The target was a TerB family tellurite resistance protein from Chitinophagaceae.

Target sequence: MNTEHHTLNNEQEASVAILFGCLQASGKPVSNRHVEHLSRMLLLSQKFAHHDLQPLAEKALPLLKAFGSRTVIEHSAPLITESFKETLFAMVCELMTGDGELNEAESEIVGLTALYLGVSIELMRIMLTTFIMRNRWNV

Starting minibinder sequence: MTIEEIRKIYEEYKKAFSEEQQETLENLLKSGNGNAILIYVILIYLQSDDDDDDLEEFLKEIFKVLKK

Co-folded model of the target and the binder:
């Protein structure tokens, strides 16, 4: 994806684009819990400590609208450093399992995200199982 | 204040939202979390058709308020 007008320049921008892309693709109605959860997750992460959400989201939004979640996730993943890829994927798993379940659309986008981030199937299964157990009482 | 500015913009655009969406936004406004409001509106905009001019305008106003 060569976006002459919209360029993701750093890991934080790419991370936000991936997170929004996964939520876009989930197929579930957007709820209060999802948005407060993402807001808190970013607020508490040292990786985002010096970054406001507004400019990150402002860069990600037109890309997601123009190209869709799959394309944006594919092209954002190379910007994620090796040391952060598993953490970001865990954040994706936490969000996608937020209601204690994983539907078909969520399974597909999680699997795709694992592929593009280079996260093994074995680690993906561990994370999903853990977060399903963690999150089943959120609803 | 930022949250009061967002509330004023919301009241102007209220009819662009479904009853469920209005309830969610009003709860988020009570919580005072501007980033959560931004995330919510971005997500419903991404899940909508490309032609939702009212949502796009609302987002632009929210971005403007949060930039300061």

Every structure and every effect on binding described here was predicted by computation, and none was measured.

Mutating the binder's Tyr45 to Trp and Phe63 to Leu gave weaker computed binding than the starting design, which remained the reference. Trp45 did what the tyrosine had done, packing against the target's Leu61 and Lys65 and forming a backbone hydrogen bond with that lysine. On the binder's fourth helix, Phe63 had covered the target's Gln54, Glu58 and Leu61, but the smaller leucine reached only the first two. This mutant alone could not show which mutation was responsible.

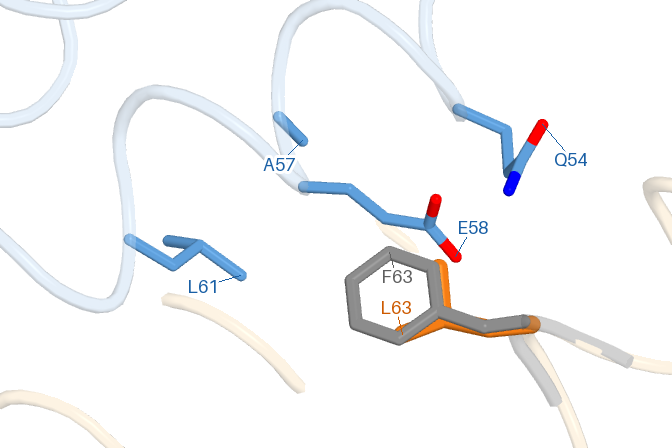
Phe63 to Leu beside the target's Gln54, Ala57, Glu58 and Leu61, with the old side chain in gray, the new one in orange and target residues in blue. The close-ups each come from a single predicted structure, whose polar contacts are dashed; some don't hold up in repeat predictions, and the text doesn't count them.

The predicted outcome of Phe63 to Leu by itself was essentially no change, and the reference stayed. Here the leucine touched only the target's Glu58, giving up Gln54 and Leu61. The aromatic ring therefore seemed dispensable, and suspicion for the previous loss fell on the tryptophan.

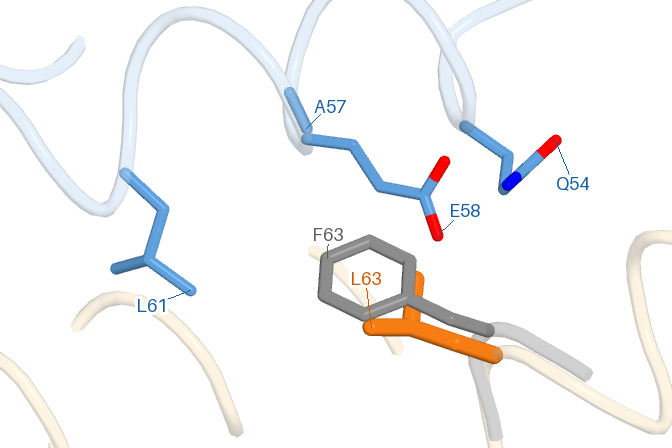
Phe63 to Leu with the target's Gln54, Ala57, Glu58 and Leu61.

For Tyr45 to Trp alone, the computed call was worse, and the mutation was dropped. This position on the binder's third helix kept its packing and hydrogen bond at the target's Leu61 and Lys65, while the binder's Leu46 even gained a contact with the target's Phe20. The contacts did not explain the loss, although the larger ring may have fitted less comfortably.

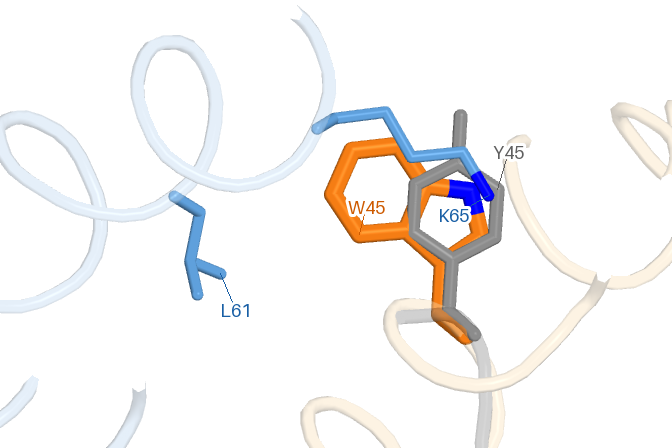
Tyr45 to Trp with the target's Leu61 and Lys65.

Modeling suggested that, with Tyr45 to Lys and Phe63 to Asp, the binder lost much of its affinity, so neither was kept. Lys45 retained the backbone hydrogen bond but no longer packed on the target's Lys65, and Asp63 touched only the target's Gln54. The salt bridge from the binder's Lys67 to the target's Glu58 also broke. Each mutation had put a charge near a like charge on the target, Lys65 in one case and Glu58 in the other, so repulsion was plausible at either site.

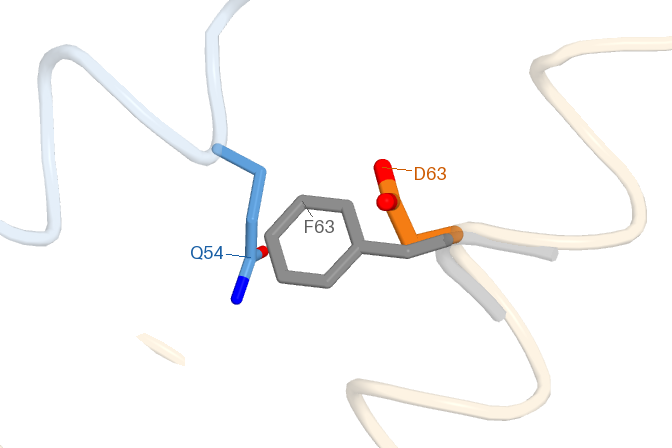
Phe63 to Asp near the target's Gln54, with the old binder laid onto the new pose.

Ala36 to His, Leu43 to Phe and Tyr45 to Leu together appeared highly detrimental to predicted binding and were discarded. His36 kept the alanine's contacts with the target's Val35 and Glu36. Phe43 held on to the target's Leu23 and Val30 but lost Phe20. Leu45 only grazed the target's Leu61 and Lys65, and the backbone hydrogen bonds from binder positions 45 and 48 to that lysine disappeared. This end of the helix seemed to have loosened, though no single mutation could be blamed.

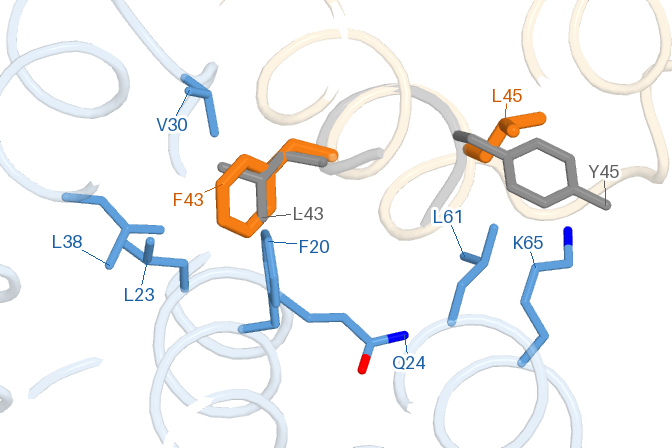
Leu43 to Phe and Tyr45 to Leu among target residues including Phe20, Leu23, Val30, Leu61 and Lys65.

Against the target, Lys60 to Ile made for a practically unchanged binder in the prediction, and the reference stood. Neither side chain at this fourth-helix position made steady contact with the target, which probably explained why exchanging a charge for a hydrophobic group mattered so little.

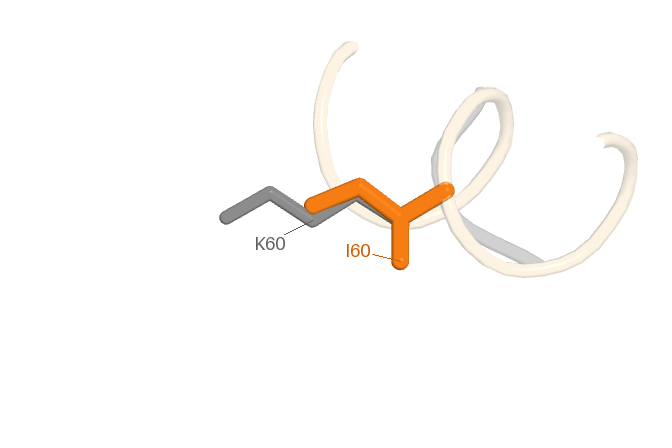
Lys60 to Ile, with no target residue close enough to be drawn.

Computed binding was about the same with Tyr40 to Phe and Asp50 to Glu, and the pair was not adopted. Phe40 packed on the target's Val30 and Val35 just as the tyrosine had, suggesting that the ring served these hydrophobic side chains without needing its hydroxyl. In the loop after the third helix, both acidic residues merely brushed the target's Lys65.

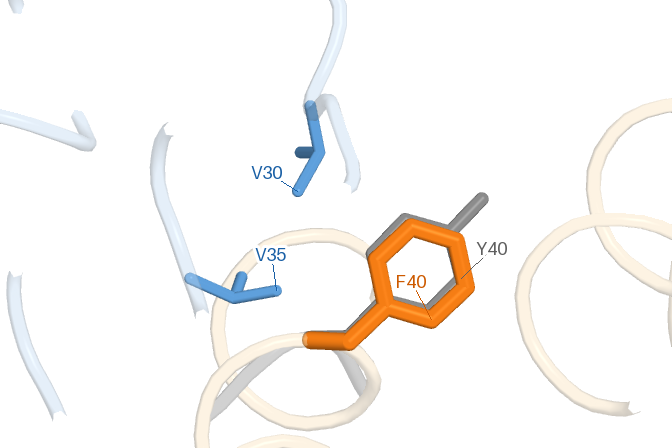
Tyr40 to Phe with the target's Val30 and Val35.

The predicted outcome of Phe63 to Leu, Leu66 to Met and Lys67 to Arg was an improvement, and this mutant became the reference. Leu63 again touched only the target's Glu58, and Met66 took over the leucine's packing on the target's Gln54. Arg67 kept the salt bridge to Glu58 but lacked the lysine's contact with Gln54. Since Leu63 alone had been neutral, the gain presumably involved one or both of the other mutations. Arginine can pair with a carboxylate through two hydrogen bonds, but the contacts themselves offered no clear explanation.

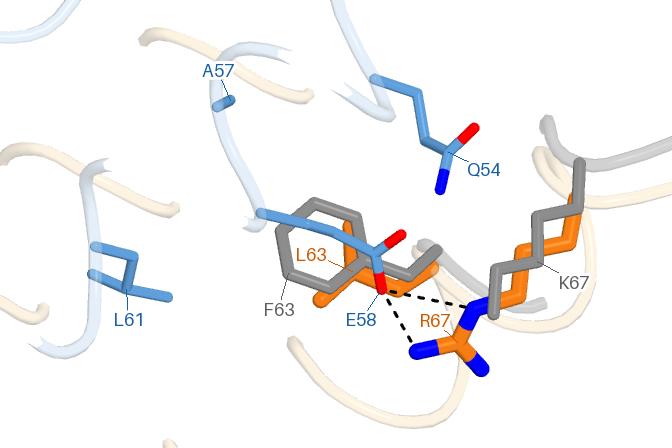
Phe63 to Leu and Lys67 to Arg with the target's Gln54, Ala57, Glu58 and Leu61.

For Ile42 to Gly, the computed call was better, and the glycine entered the reference. The isoleucine, midway along the third helix, had packed on the target's Phe20, whereas glycine scarcely touched Leu61. Its neighbors gained instead: the binder's Leu38 reached the target's Ala57, Leu46 reached Phe20, and Ser48 added a hydrogen bond to Lys65. Some packing on the target's Val35 and Glu36 was lost. Glycine usually destabilizes a helix, but removing a side chain here may have let the helix settle closer to the target.

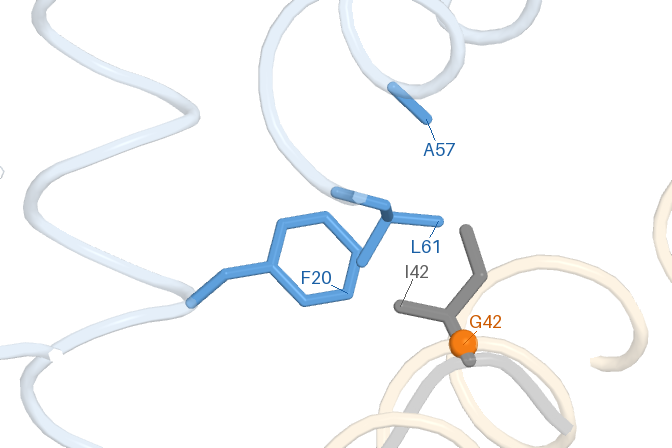
Ile42 to Gly with the target's Phe20, Ala57 and Leu61.

Modeling suggested that, upon Asn35 to Lys, Ile39 to Phe and Tyr45 to Lys, affinity fell sharply, and the reference was retained. Lys35 added the target's Leu43 to the asparagine's contact with Leu53. Phe39 kept all the isoleucine's partners and also reached the target's Leu42 and Ala57. Lys45, however, hardly met the target's Lys65 and lost both Leu61 and the backbone hydrogen bond. The binder's Leu38 also came away from the target's Leu53 and Ala57. Crowding at position 39 and loss of the tyrosine were both plausible causes.

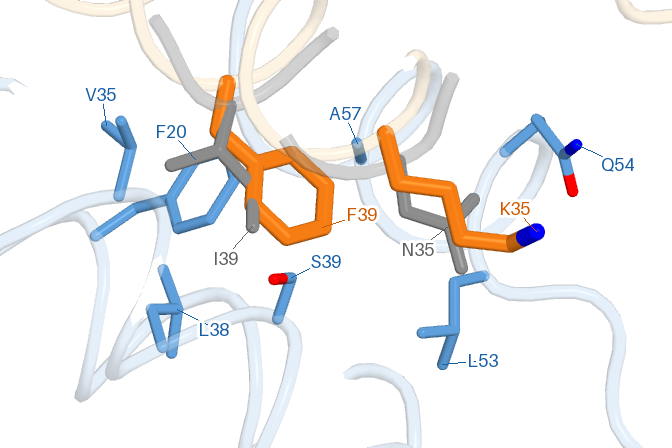
Ile39 to Phe and Asn35 to Lys among target residues including Phe20, Val35, Leu38, Leu53 and Ala57.

Asn35 to Tyr with Leu46 to Glu appeared very damaging to predicted binding, and both were set aside. Tyr35 packed on the target's Leu43 as well as Leu53. The binder's Leu46 had nestled among the target's Phe20, Gln24, Leu61, Leu64 and Lys65, and glutamate lost Phe20 and Lys65. The hydrogen bond from the binder's Gln47 to the backbone of the target's Lys28 went too. Burying a carboxylate among hydrophobic side chains is costly, which made Glu46 the likelier culprit, though it was not tested alone.

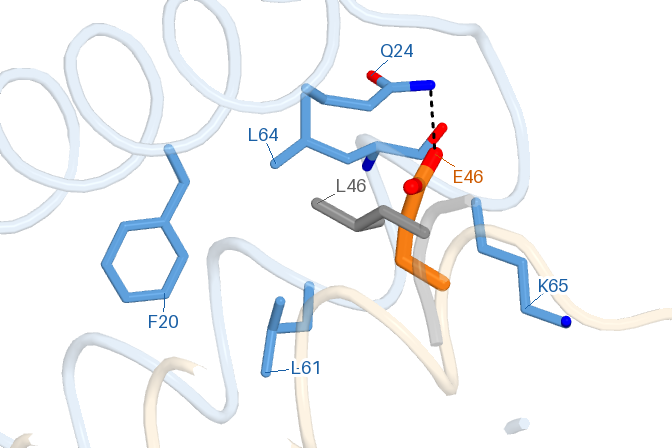
Leu46 to Glu with the target's Phe20, Gln24, Leu61, Leu64 and Lys65.

Ala36 to Pro, Leu38 to Ile and Arg67 to Phe made for a far worse predicted binder, which was not pursued. The mutant could not be placed reliably on the target, so its contacts were unknown. In the reference, Ala36 had lightly touched the target's Val35, Glu36 and Ser39, Leu38 had packed on Leu53, Gln54 and Ala57, and Arg67 had paired with Glu58. Proline can disrupt a helix, isoleucine branches closer to the backbone than leucine, and phenylalanine cannot form a salt bridge, so any of the three might have contributed.

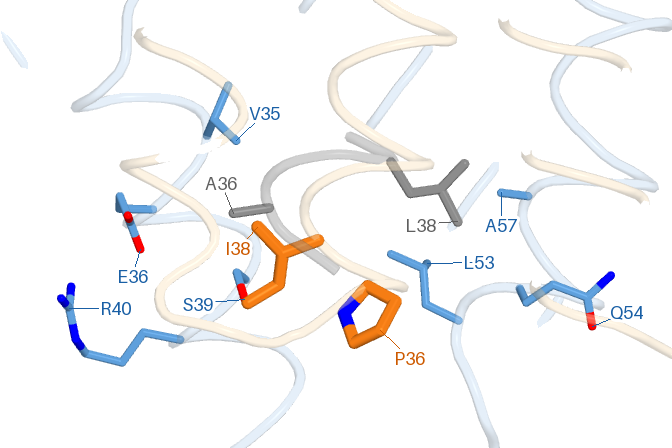
Leu38 to Ile and Ala36 to Pro, laid onto the earlier design's pose, near target residues including Val35, Glu36, Ser39, Leu53 and Gln54.

Ala36 to Lys with Lys60 to Ile gave tighter computed binding, and both were carried into the reference. Where alanine had only skimmed the surface, Lys36 packed along the target's Val35, Glu36 and Ser39 and formed a salt bridge with that glutamate. Ile60 gave up a contact that Lys60 had by then made with the target's Met1. Elsewhere, the binder's Leu63 gained packing and a backbone hydrogen bond at the target's Gln54, while Asn33 lost its hydrogen bond to Ser39. Because Ile60 had been neutral in the starting design, Lys36 was the probable source of the gain.

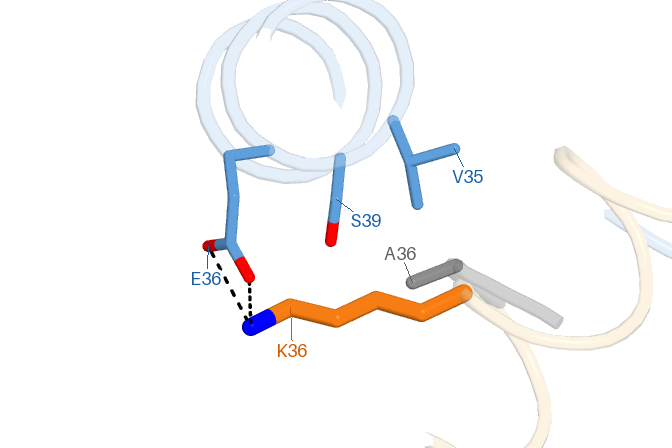
Ala36 to Lys with the target's Val35, Glu36 and Ser39.

The predicted outcome of Ser48 to Ala, Asp49 to Glu and Ile60 to Lys was no appreciable change, leaving the reference in place. Ala48 kept the backbone hydrogen bond to the target's Lys65 but lost the serine's additional one. Glu49 lost the aspartate's faint contact with that lysine, the binder's Asp50 lost its salt bridge to it, and Lys60 again touched the target's Met1. The side chains of this loop thus seemed to contribute little, as exposed polar interactions that compete with water often do.

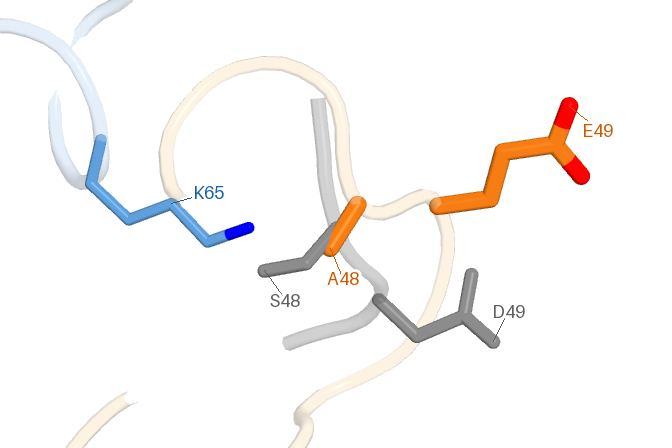
Ser48 to Ala and Asp49 to Glu with the target's Lys65.

For Asp50 to Glu alone, the computed call was no real difference, and aspartate stayed. The longer glutamate made only glancing contact with the target's Lys65, where aspartate had formed a salt bridge. This supported the inference that the bridge was dispensable.

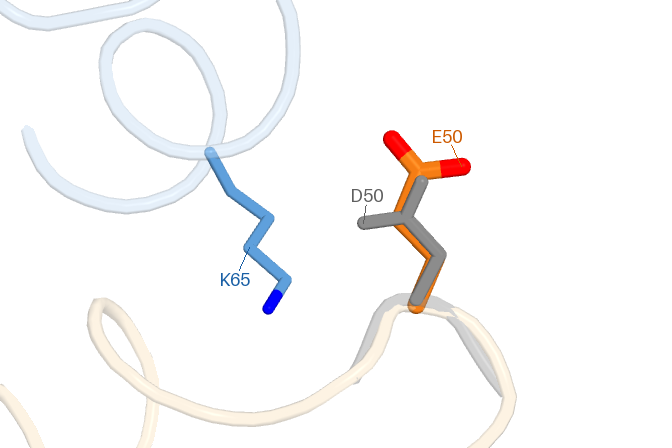
Asp50 to Glu with the target's Lys65.

Modeling suggested that, with Gly34 to Ala and Leu43 to Ala, the binder retained about the same affinity, and the reference did not change. Position 34 had no steady target contact either way. Ala43 still packed on the target's Phe20 and Val30 but no longer on Leu23. New hydrogen bonds, from the backbone of the binder's Leu46 to the target's Gln24 and from Gln47 to the backbone of the target's Leu23, may have compensated for the smaller side chain.

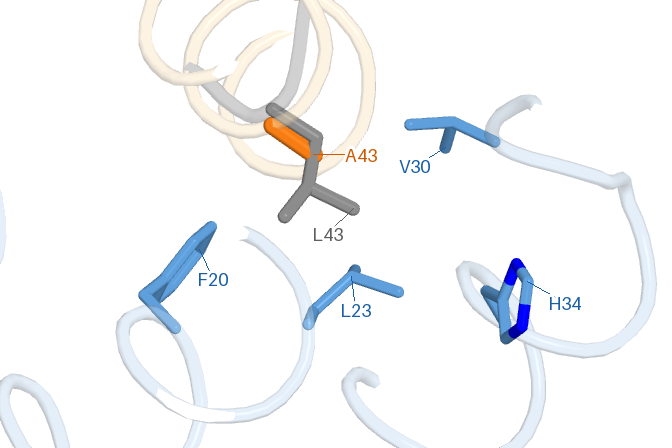
Leu43 to Ala with the target's Phe20, Leu23, Val30 and His34.

Ile39 to Met and Gly42 to Phe appeared strongly detrimental to predicted binding and were not kept. Met39 preserved the isoleucine's contacts with the target's Val35, Leu38, Ser39 and Leu53. Phe42 packed on the target's Phe20, Ala57 and Leu61, far more contact than glycine had made. Yet the binder's Asn35 and Leu38 both lost the target's Leu53, and Leu38 also lost Ala57. The ring may have propped the helix away from the target, consistent with the earlier benefit of glycine, although a role for Met39 could not be excluded.

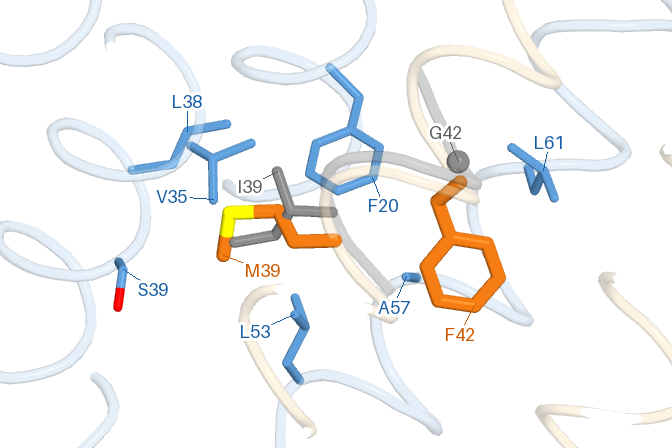
Ile39 to Met and Gly42 to Phe among target residues including Phe20, Val35, Leu53, Ala57 and Leu61.

The best design overall combined Ala36 to Lys, Ile42 to Gly, Lys60 to Ile, Phe63 to Leu, Leu66 to Met and Lys67 to Arg. Its interface was modeled with confidence, and its predicted binding was far better than that of the starting design.

Final minibinder sequence: MTIEEIRKIYEEYKKAFSEEQQETLENLLKSGNGNKILIYVGLIYLQSDDDDDDLEEFLIEILKVMRK

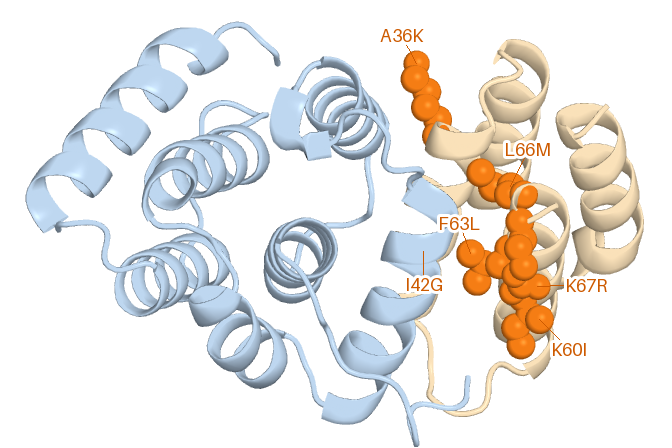
The whole final complex, with the target in pale blue, the binder in pale orange and the side chains that differ from the start as orange spheres.

The predictions favored a binder whose third helix laid hydrophobic side chains along the target, with Leu38 and Ile39 around the target's Leu53, an aromatic ring at position 40 on Val30 and Val35, and Leu46 among Phe20, Leu61 and Leu64. They preferred glycine to isoleucine at binder position 42, and tyrosine at 45, against the target's Leu61 and Lys65, since every mutant that replaced it fared worse. The favored designs also carried positive charges, Lys36 and Arg67, opposite the target's Glu36 and Glu58, with Leu63 and Met66 resting on its Gln54. Alanine was tolerated at binder position 43, as were the substitutions tried at 34, 48 to 50 and 60.

The predictions argued most directly against tryptophan at binder position 45. With less certainty, because these came only in combinations, they disfavored aromatic bulk at 39 or 42, a charge at 45, 46 or 63, proline at 36 and loss of the positive charge at 67.